Biochemist: The target is a DUF433 domain-containing protein from an Acidobacteriota bacterium, and the binder is a nanobody.

Target sequence: MVMNFEHQYIEYRDSGYWIKEKRVSLDSVVYQWRDGLSPETIRECYPVLSLKEIYGAISFYLDHQSEIDEYLQQAEVEEIEIRQRIRDLYPEAARRIDELRHTAKLRTR

Starting nanobody: QVQLQESGGGLVQAGGSLRLSCAVSGITFSLAVMYWYRQAPGKQRELVAIITKHGETYYADSAKGRFTISRDNTKNTVYLQMDNLKPEDTAVYYCNAFHRGTHYWGQGTQVTVSS

The two are predicted to dock like this:
Amino acid sequence: MVMNFEHQYIEYRDSGYWIKEKRVSLDSVVYQWRDGLSPETIRECYPVLSLKEIYGAISFYLDHQSEIDEYLQQAEVEEIEIRQRIRDLYPEAARRIDELRHTAKLRTR
Amino acid sequence: QVQLQESGGGLVQAGGSLRLSCAVSGITFSLAVMYWYRQAPGKQRELVAIITKHGETYYADSAKGRFTISRDNTKNTVYLQMDNLKPEDTAVYYCNAFHRGTHYWGQGTQVTVSS
């Protein structure tokens, strides 16, 4: 379900949340912030964004955290299902993925 | 409306290289799992490569060591770098996005490798 809102920096379009007038999605900022990156470091990764836009995105996320977390969780569930399908169809590829995950630690969100 | 637009196909001699691009709009690209498939005339469509939203990659055996899938979430674009091309790589290449339970397909781009 898509919430009705107006926000200075965030809009809903293309079945997702985006920085207004930018090709950078809200999740791109939120995932990095969850990883512990400062807004200043996030801006180095996305130089098209102003610091105001990044702080605005984080503020929006915190203001709507349970709703956005649920939205992001859907994508994580879909990826888990795809990974299982890959394991079933391509056993050699799945073996290589398991080796990479052991050496690099799995990311959890 | 969801659009996947492939480009970069063409005619190339064996041993050559091509880079395919697929520009995506109408979905949240950064949350999509992206695929490249190909289909030669009279053959079944086959998987070439996958890249997850977290950047993990998978390749069919026919593509390993020669093809590289990558994505740029700032441009909402997925790429397939194809090196050391062989005549058996001749096919229509399709971009596919999986987002929110649905697979979306592009119209394809023709790759023809001459001997």
């Amino acid at each position: 379900m898509v919430m009705n809102f107006e926000h200075q920096y965030i809009e809903y379009r293309d079945s997702g949340y985006w920085i207004k007038e930018k090709r950078v999605s809200l999740d791109s900022v939120v995932y990095q912030w969850r990883d512990g990156l400062s807004p200043e470091t996030i801006r180095e990764c996305y130089p098209v964004l102003s610091l105001k836009e990044i702080y605005g995105a984080i503020s929006f996320y915190l203001d709507h955290q349970s709703e956005i977390d649920e939205y992001l969780q859907q994508a994580e569930v879909e990826e888990i299902e795809i990974r299982q399908r890959i394991r079933d169809l391509y056993p050699e590829a799945a073996r290589r993925i398991d080796e990479l995950r052991h050496t690099a630690k799995l990311r959890t969100r | 409306q969801v659009q996947l637009q492939e480009s970069g196909g063409g005619l190339v001699q064996a041993g050559g290289s091509l880079r395919l691009s697929c520009a995506v709009s109408g979905i949240t690209f950064s949350l999509a799992v992206m695929y490249w498939y190909r289909q030669a005339p009279g053959k079944q469509r086959e998987l070439v490569a996958i890249i997850t939203k977290h950047g993990e990659t998978y390749y069919a055996d026919s593509a390993k060591g020669r093809f590289t899938i990558s994505r740029d979430n700032t441009k909402n674009t997925v790429y397939l770098q194809m090196d050391n091309l062989k005549p058996e790589d001749t096919a229509v290449y399709y971009c596919n996005a999986f987002h929110r339970g649905t697979h979306y397909w592009g119209q394809g781009t023709q790759v023809t490798v001459s001997s």

Where is the site?

Structural biologist: Mostly on the target's helical stretch from Tyr71 to Ile86, with a neighboring patch that includes Trp18, Ser25 and Asp27. Numbering runs sequentially along each chain, without an antibody scheme. Nothing here is measured in a lab; structures and outcomes alike are computed predictions.

Biochemist: We mutate the nanobody and compare each candidate with the parent sequence, the best so far. True or false: T52F, in CDR2, strengthens predicted binding.

Structural biologist: True, by a large margin. Thr52 hydrogen-bonds to and rests against the target's Glu79. Phenylalanine gives up that bond but spreads across the target's Glu79, Ile82, Arg83 and Ile86. The ring probably gains by covering the isoleucines and the nonpolar stems of the charged residues. This candidate becomes the parent sequence.

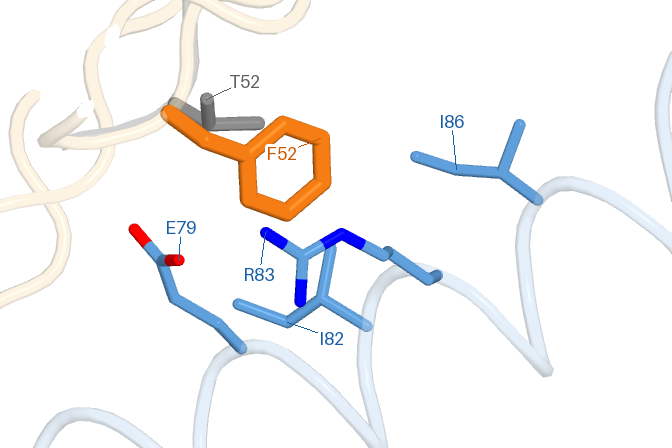
T52F beside target Glu79, Ile82, Arg83 and Ile86, with the old side chain gray, the new one orange and target residues blue. Only one of the repeated predictions is pictured each time, with dashes for its possible hydrogen bonds; the text counts only contacts that most of the models share.

Biochemist: True or false: relative to that parent sequence, F52D would favor binding.

Structural biologist: False; predicted binding weakens. The pose changes, and the ring's broad contact shrinks to a graze of the target's Ile82. A short, charged side chain likely suits this greasy surface poorly, especially beside the target's Glu79. Phe52 stays.

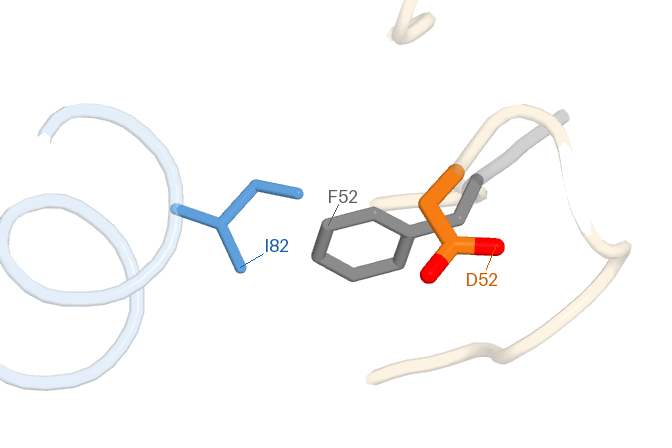
F52D near target Ile82, with the old binder laid onto the new pose.

Biochemist: Is I27V, in CDR1, an improvement or a regression?

Structural biologist: A predicted regression. Ile27 only brushes the target's Asp14 and Trp18, and valine brushes just Trp18. The nanobody's Thr28 and Lys75 each lose a hydrogen bond to the target. Such marginal contacts explain little; isoleucine may help shape the loop.

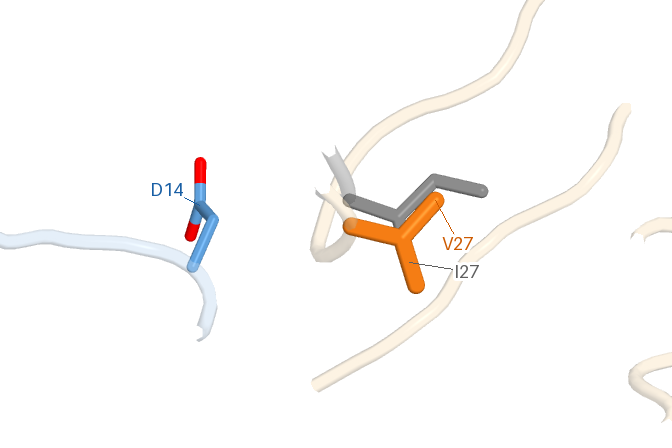
I27V near target Asp14.

Biochemist: Gain, loss or no change from E56N, in CDR2?

Structural biologist: No change is predicted. Glu56 forms a salt bridge with the target's Arg83, which asparagine hardly reaches, so that charge pair seems dispensable. Ties leave the parent sequence in place.

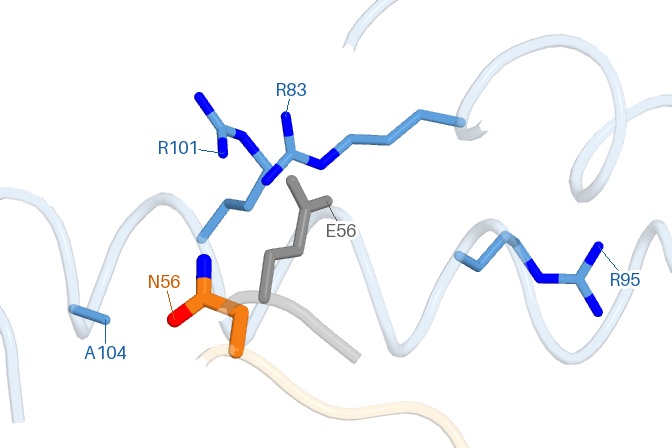
E56N with target Arg83, Arg95 and Arg101.

Biochemist: True or false: S30G, in CDR1, strengthens binding.

Structural biologist: False; predicted binding is essentially unchanged. Ser30 hydrogen-bonds to the target's Ser25 and Asp27, whereas glycine only skims Asp27. The nanobody's Thr28 and Leu31 pick up contacts with the target's Ser25 and Tyr31, respectively, which may compensate.

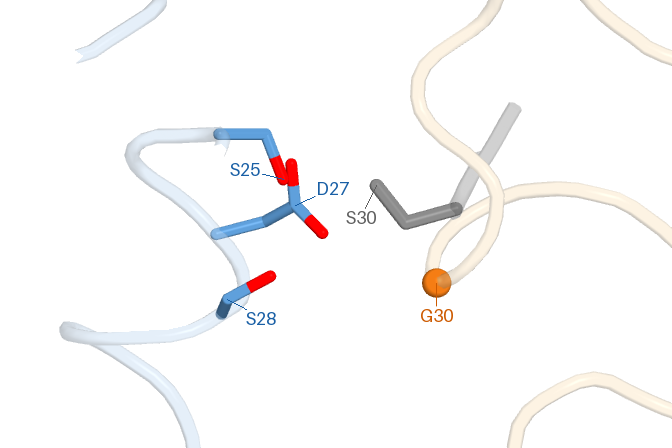
S30G beside target Ser25, Asp27 and Ser28.

Biochemist: Would F29L, next door, favor binding?

Structural biologist: No, it is predicted to disfavor binding strongly. Phe29 scarcely meets the target's Trp18, yet with leucine the complex has no reliable pose. Direct contacts don't account for that; the ring may support CDR1 from within.

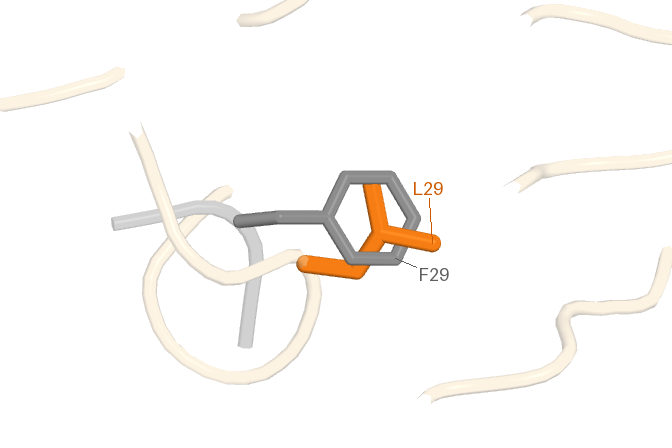
F29L, with the variant laid onto the parent's pose.

Biochemist: Is I27H an improvement or a regression?

Structural biologist: A large predicted regression. Isoleucine's light touch on the target's Asp14 and Trp18 gives way to an uncertain placement of the whole nanobody. With both smaller valine and polar histidine faring worse, I suspect the loop depends on isoleucine's size and nonpolar character.

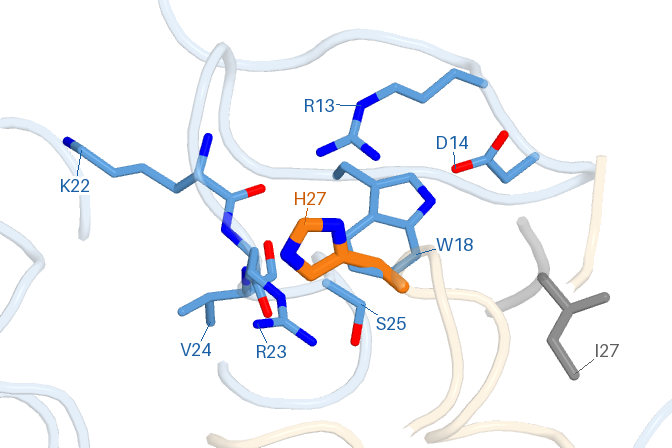
I27H laid onto the parent's pose, near target Asp14, Trp18 and Arg23.

Biochemist: Gain, loss or no change from S30E?

Structural biologist: A large predicted loss. Serine bonds to the target's Ser25 and Asp27, while glutamate yields no trustworthy pose. Since glycine is tolerated, the missing hydroxyl is unlikely to be the cause. Added bulk, or negative charge beside Asp27, is more plausible.

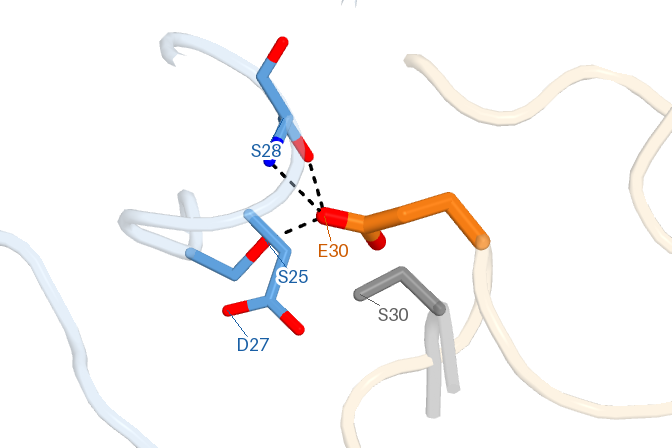
S30E beside target Ser25, Asp27 and Ser28.

Biochemist: True or false: T57I, in CDR2, strengthens binding.

Structural biologist: False; predicted binding stays about level. Neither threonine nor isoleucine makes lasting contact with the target, so the extra nonpolar surface apparently has nothing to cover.

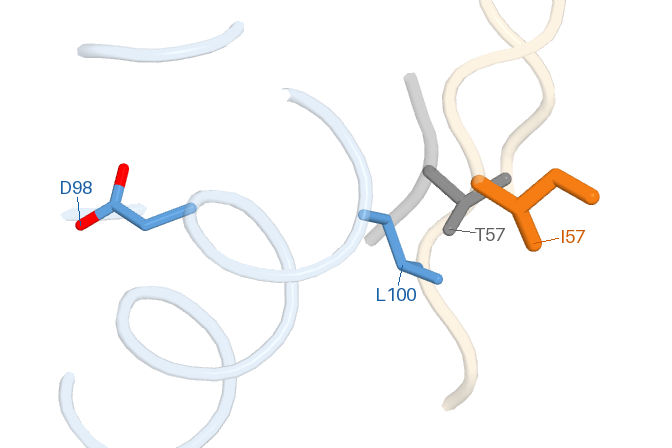
T57I with target Asp98 and Leu100.

Biochemist: Would Y58G, also in CDR2, favor binding?

Structural biologist: No; binding is expected to be unaffected. Tyr58 lies against the target's Ile86 and Tyr90, while glycine just grazes the target's Ile97. Losing a whole ring at no evident cost suggests that this edge of the interface contributes little.

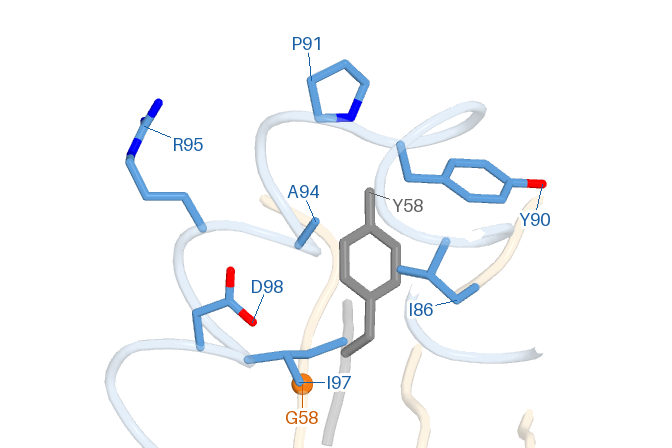
Y58G near target Ile86, Tyr90 and Ile97.

Biochemist: Is S30Q+T57H an improvement or a regression?

Structural biologist: A large predicted regression. In the parent sequence, Ser30 bonds to the target's Ser25 and Asp27 and Thr57 has no steady partner; this candidate has no dependable pose. Crowding at position 30 would fit the glutamate result, but neither mutation is isolated.

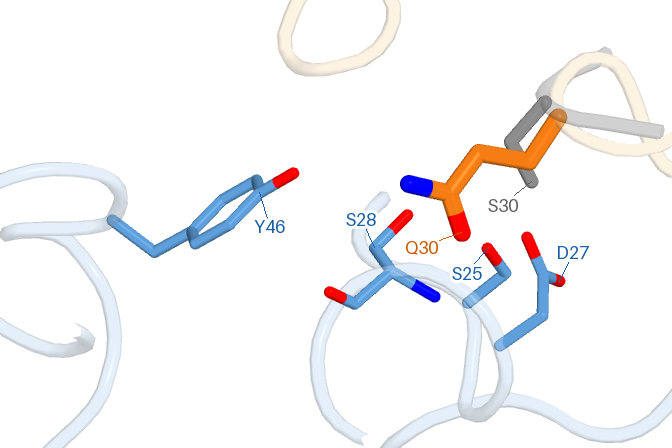
S30Q laid onto the parent's pose, near target Ser25, Asp27 and Ser28.

Biochemist: Gain, loss or no change from V33S, in CDR1?

Structural biologist: A predicted loss. Val33 nestles against the target's Glu79 and Ile82, and serine only skims them. The nanobody's Phe52 also loses contact with the target's Ile86. Valine probably helps cover the same nonpolar patch as that ring, a job a small hydroxyl does poorly.

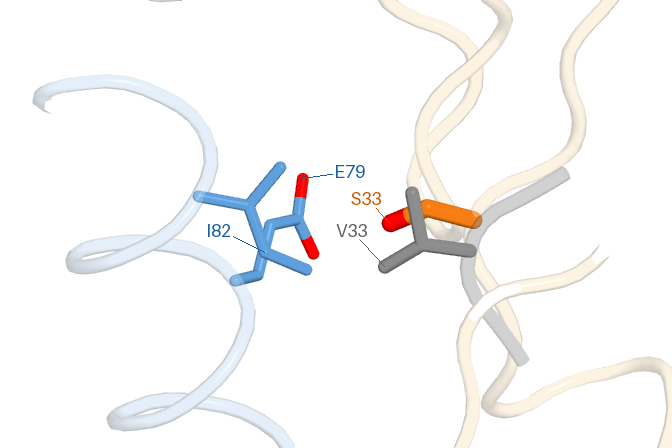
V33S beside target Glu79 and Ile82.

Biochemist: True or false: S30P+H54G strengthens binding.

Structural biologist: False; predicted binding is far weaker, with no settled pose. The mutations remove Ser30's hydrogen-bonding hydroxyl and the CDR2 ring of His54, which leans on the target's Tyr31. Proline restricts a backbone and glycine loosens it, so either could disturb its loop.

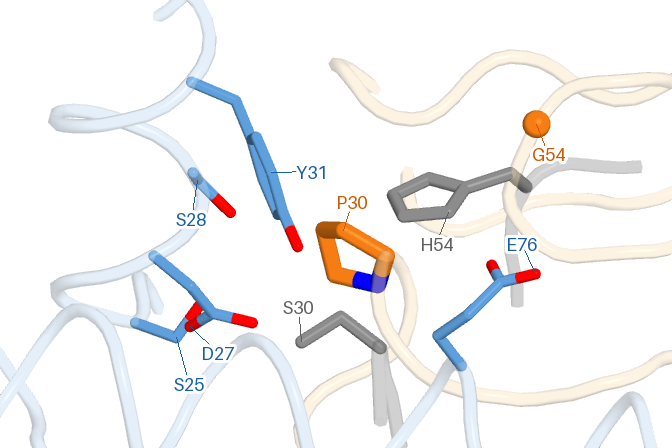
S30P+H54G with target Ser25, Asp27, Tyr31 and Glu76.

Biochemist: Would H54I favor binding?

Structural biologist: No; the prediction is about the same. Isoleucine gives up histidine's contact with the target's Tyr31 and finds no stable replacement. The nanobody's Lys53 also loses its salt bridges to the target's Glu76 and Glu79, so neither feature looks essential.

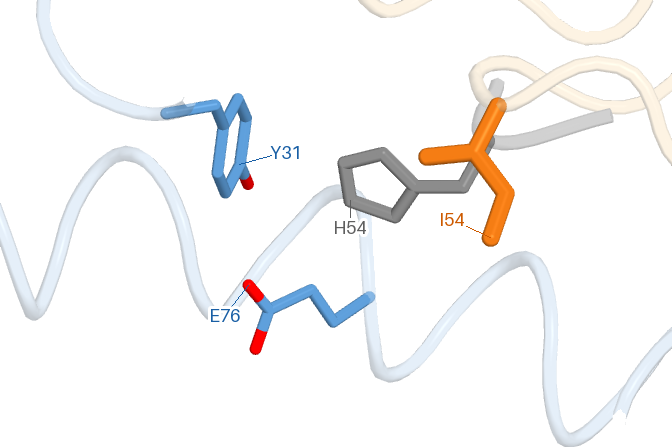
H54I near target Tyr31 and Glu76.

Biochemist: Is S30Y+F52W an improvement or a regression?

Structural biologist: A large predicted regression. Ser30 fits against the target's Ser25 and Asp27, and Phe52 against the helix around Ile82; with both enlarged, no convincing pose emerges. Either could be too bulky, so this doesn't settle whether tryptophan alone fits.

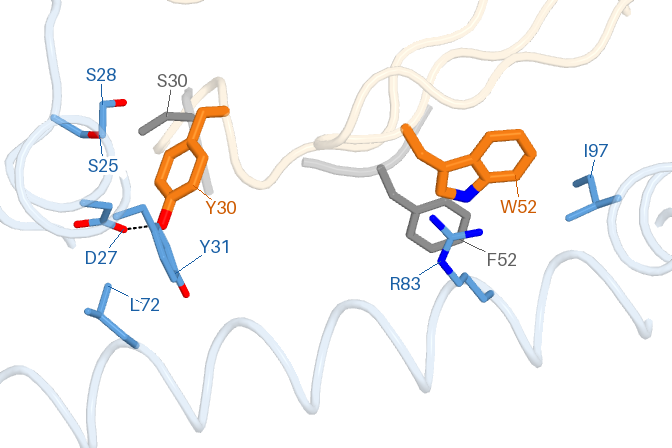
S30Y+F52W with target Ser25, Asp27, Tyr31 and Arg83.

Biochemist: Gain, loss or no change from K53N, in CDR2?

Structural biologist: No change is predicted. Lys53 touches the target's Tyr31 and Ala75, forms salt bridges with Glu76 and Glu79, and bonds to Glu79 through its backbone. Asparagine merely brushes Ala75 and Glu79. Charge pairs often repay little beyond the cost of shedding water, which may apply here.

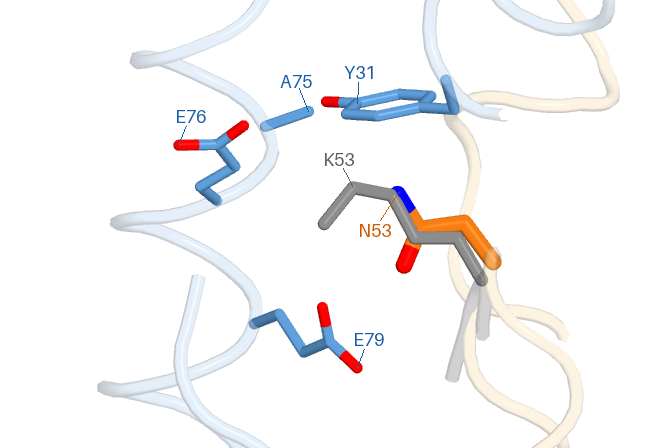
K53N near target Tyr31, Ala75, Glu76 and Glu79.

Biochemist: True or false: T28F+L31I, both in CDR1, strengthens binding.

Structural biologist: False; predicted binding drops sharply, and the pose becomes unreliable. Thr28 hydrogen-bonds to the target's backbone at Asp14 and Gly16 and rests on Trp18. Leu31 sits among the target's Asp27, Tyr71, Leu72 and Ala75. Phenylalanine trades a hydroxyl for bulk and isoleucine branches closer to the backbone; either might spoil the fit.

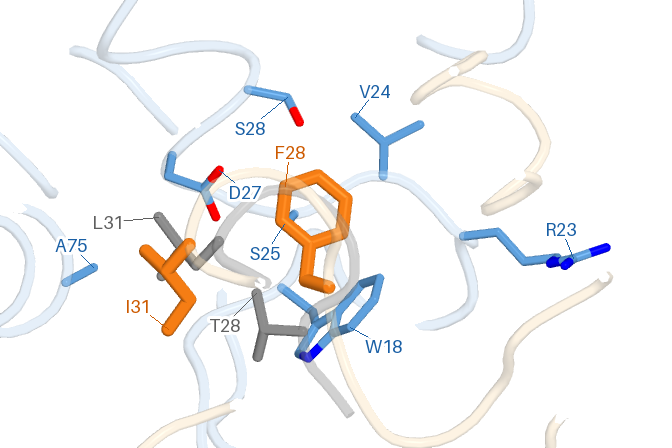
T28F+L31I laid onto the parent's pose, near target Trp18, Asp27 and Ala75.

Biochemist: Would Y35M+R100T, in CDR1 and CDR3 respectively, favor binding?

Structural biologist: Yes, predicted binding improves. Met35, like the tyrosine, hardly touches the target's Ile82. Arg100 hydrogen-bonds to the target's Gln74, whereas Thr100 bonds through its backbone to the target's Glu78. The nanobody's His103 gains a hydrogen bond to the target's Arg85. CDR3 may sit better against the helix, though neither mutation can take sole credit. Both are carried forward.

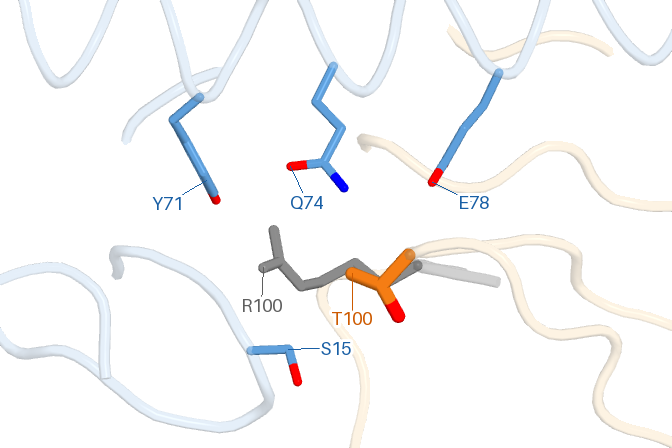
R100T near target Tyr71, Gln74 and Glu78.

Biochemist: Which design comes out best overall?

Structural biologist: That one, carrying Y35M+T52F+R100T. Its predicted binding is far better than the starting nanobody's, with moderate confidence in the interface.

Final nanobody: QVQLQESGGGLVQAGGSLRLSCAVSGITFSLAVMMWYRQAPGKQRELVAIIFKHGETYYADSAKGRFTISRDNTKNTVYLQMDNLKPEDTAVYYCNAFHTGTHYWGQGTQVTVSS

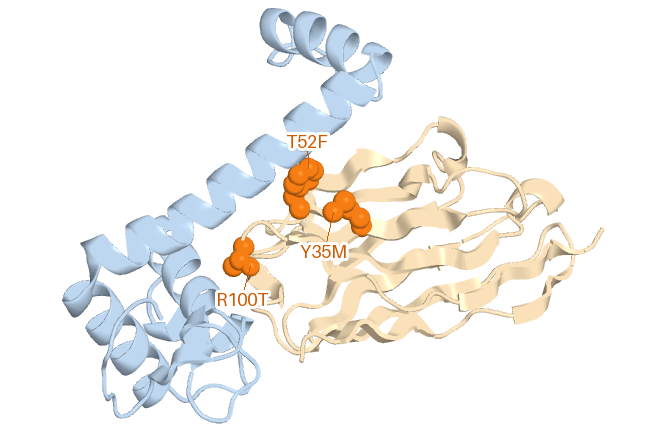
The final complex, with the target pale blue, the nanobody pale orange and the side chains that differ from the start as orange spheres.

Biochemist: So what does this target want from a binder?

Structural biologist: The predictions favor nonpolar cover for the target's helix around Glu79, Ile82 and Arg83, supplied by the nanobody's Phe52 and Val33. Small polar or acidic replacements at those positions fare worse.

They also favor leaving much of CDR1 intact: Ile27 and Phe29, probably for loop shape, and a small serine or glycine at position 30, with no glutamate facing the target's Asp27. The nanobody's Thr28 and Leu31 seem worth keeping, although they are only changed together. Met35 and Thr100 are favored as a pair, with CDR3 hydrogen-bonding to the target's Glu78 and Arg85.

Nanobody positions 53, 54, 56, 57 and 58 each tolerate the single mutation tried, even where a salt bridge disappears. The main things to avoid are exposing the target's nonpolar patch and crowding or reshaping the start of CDR1.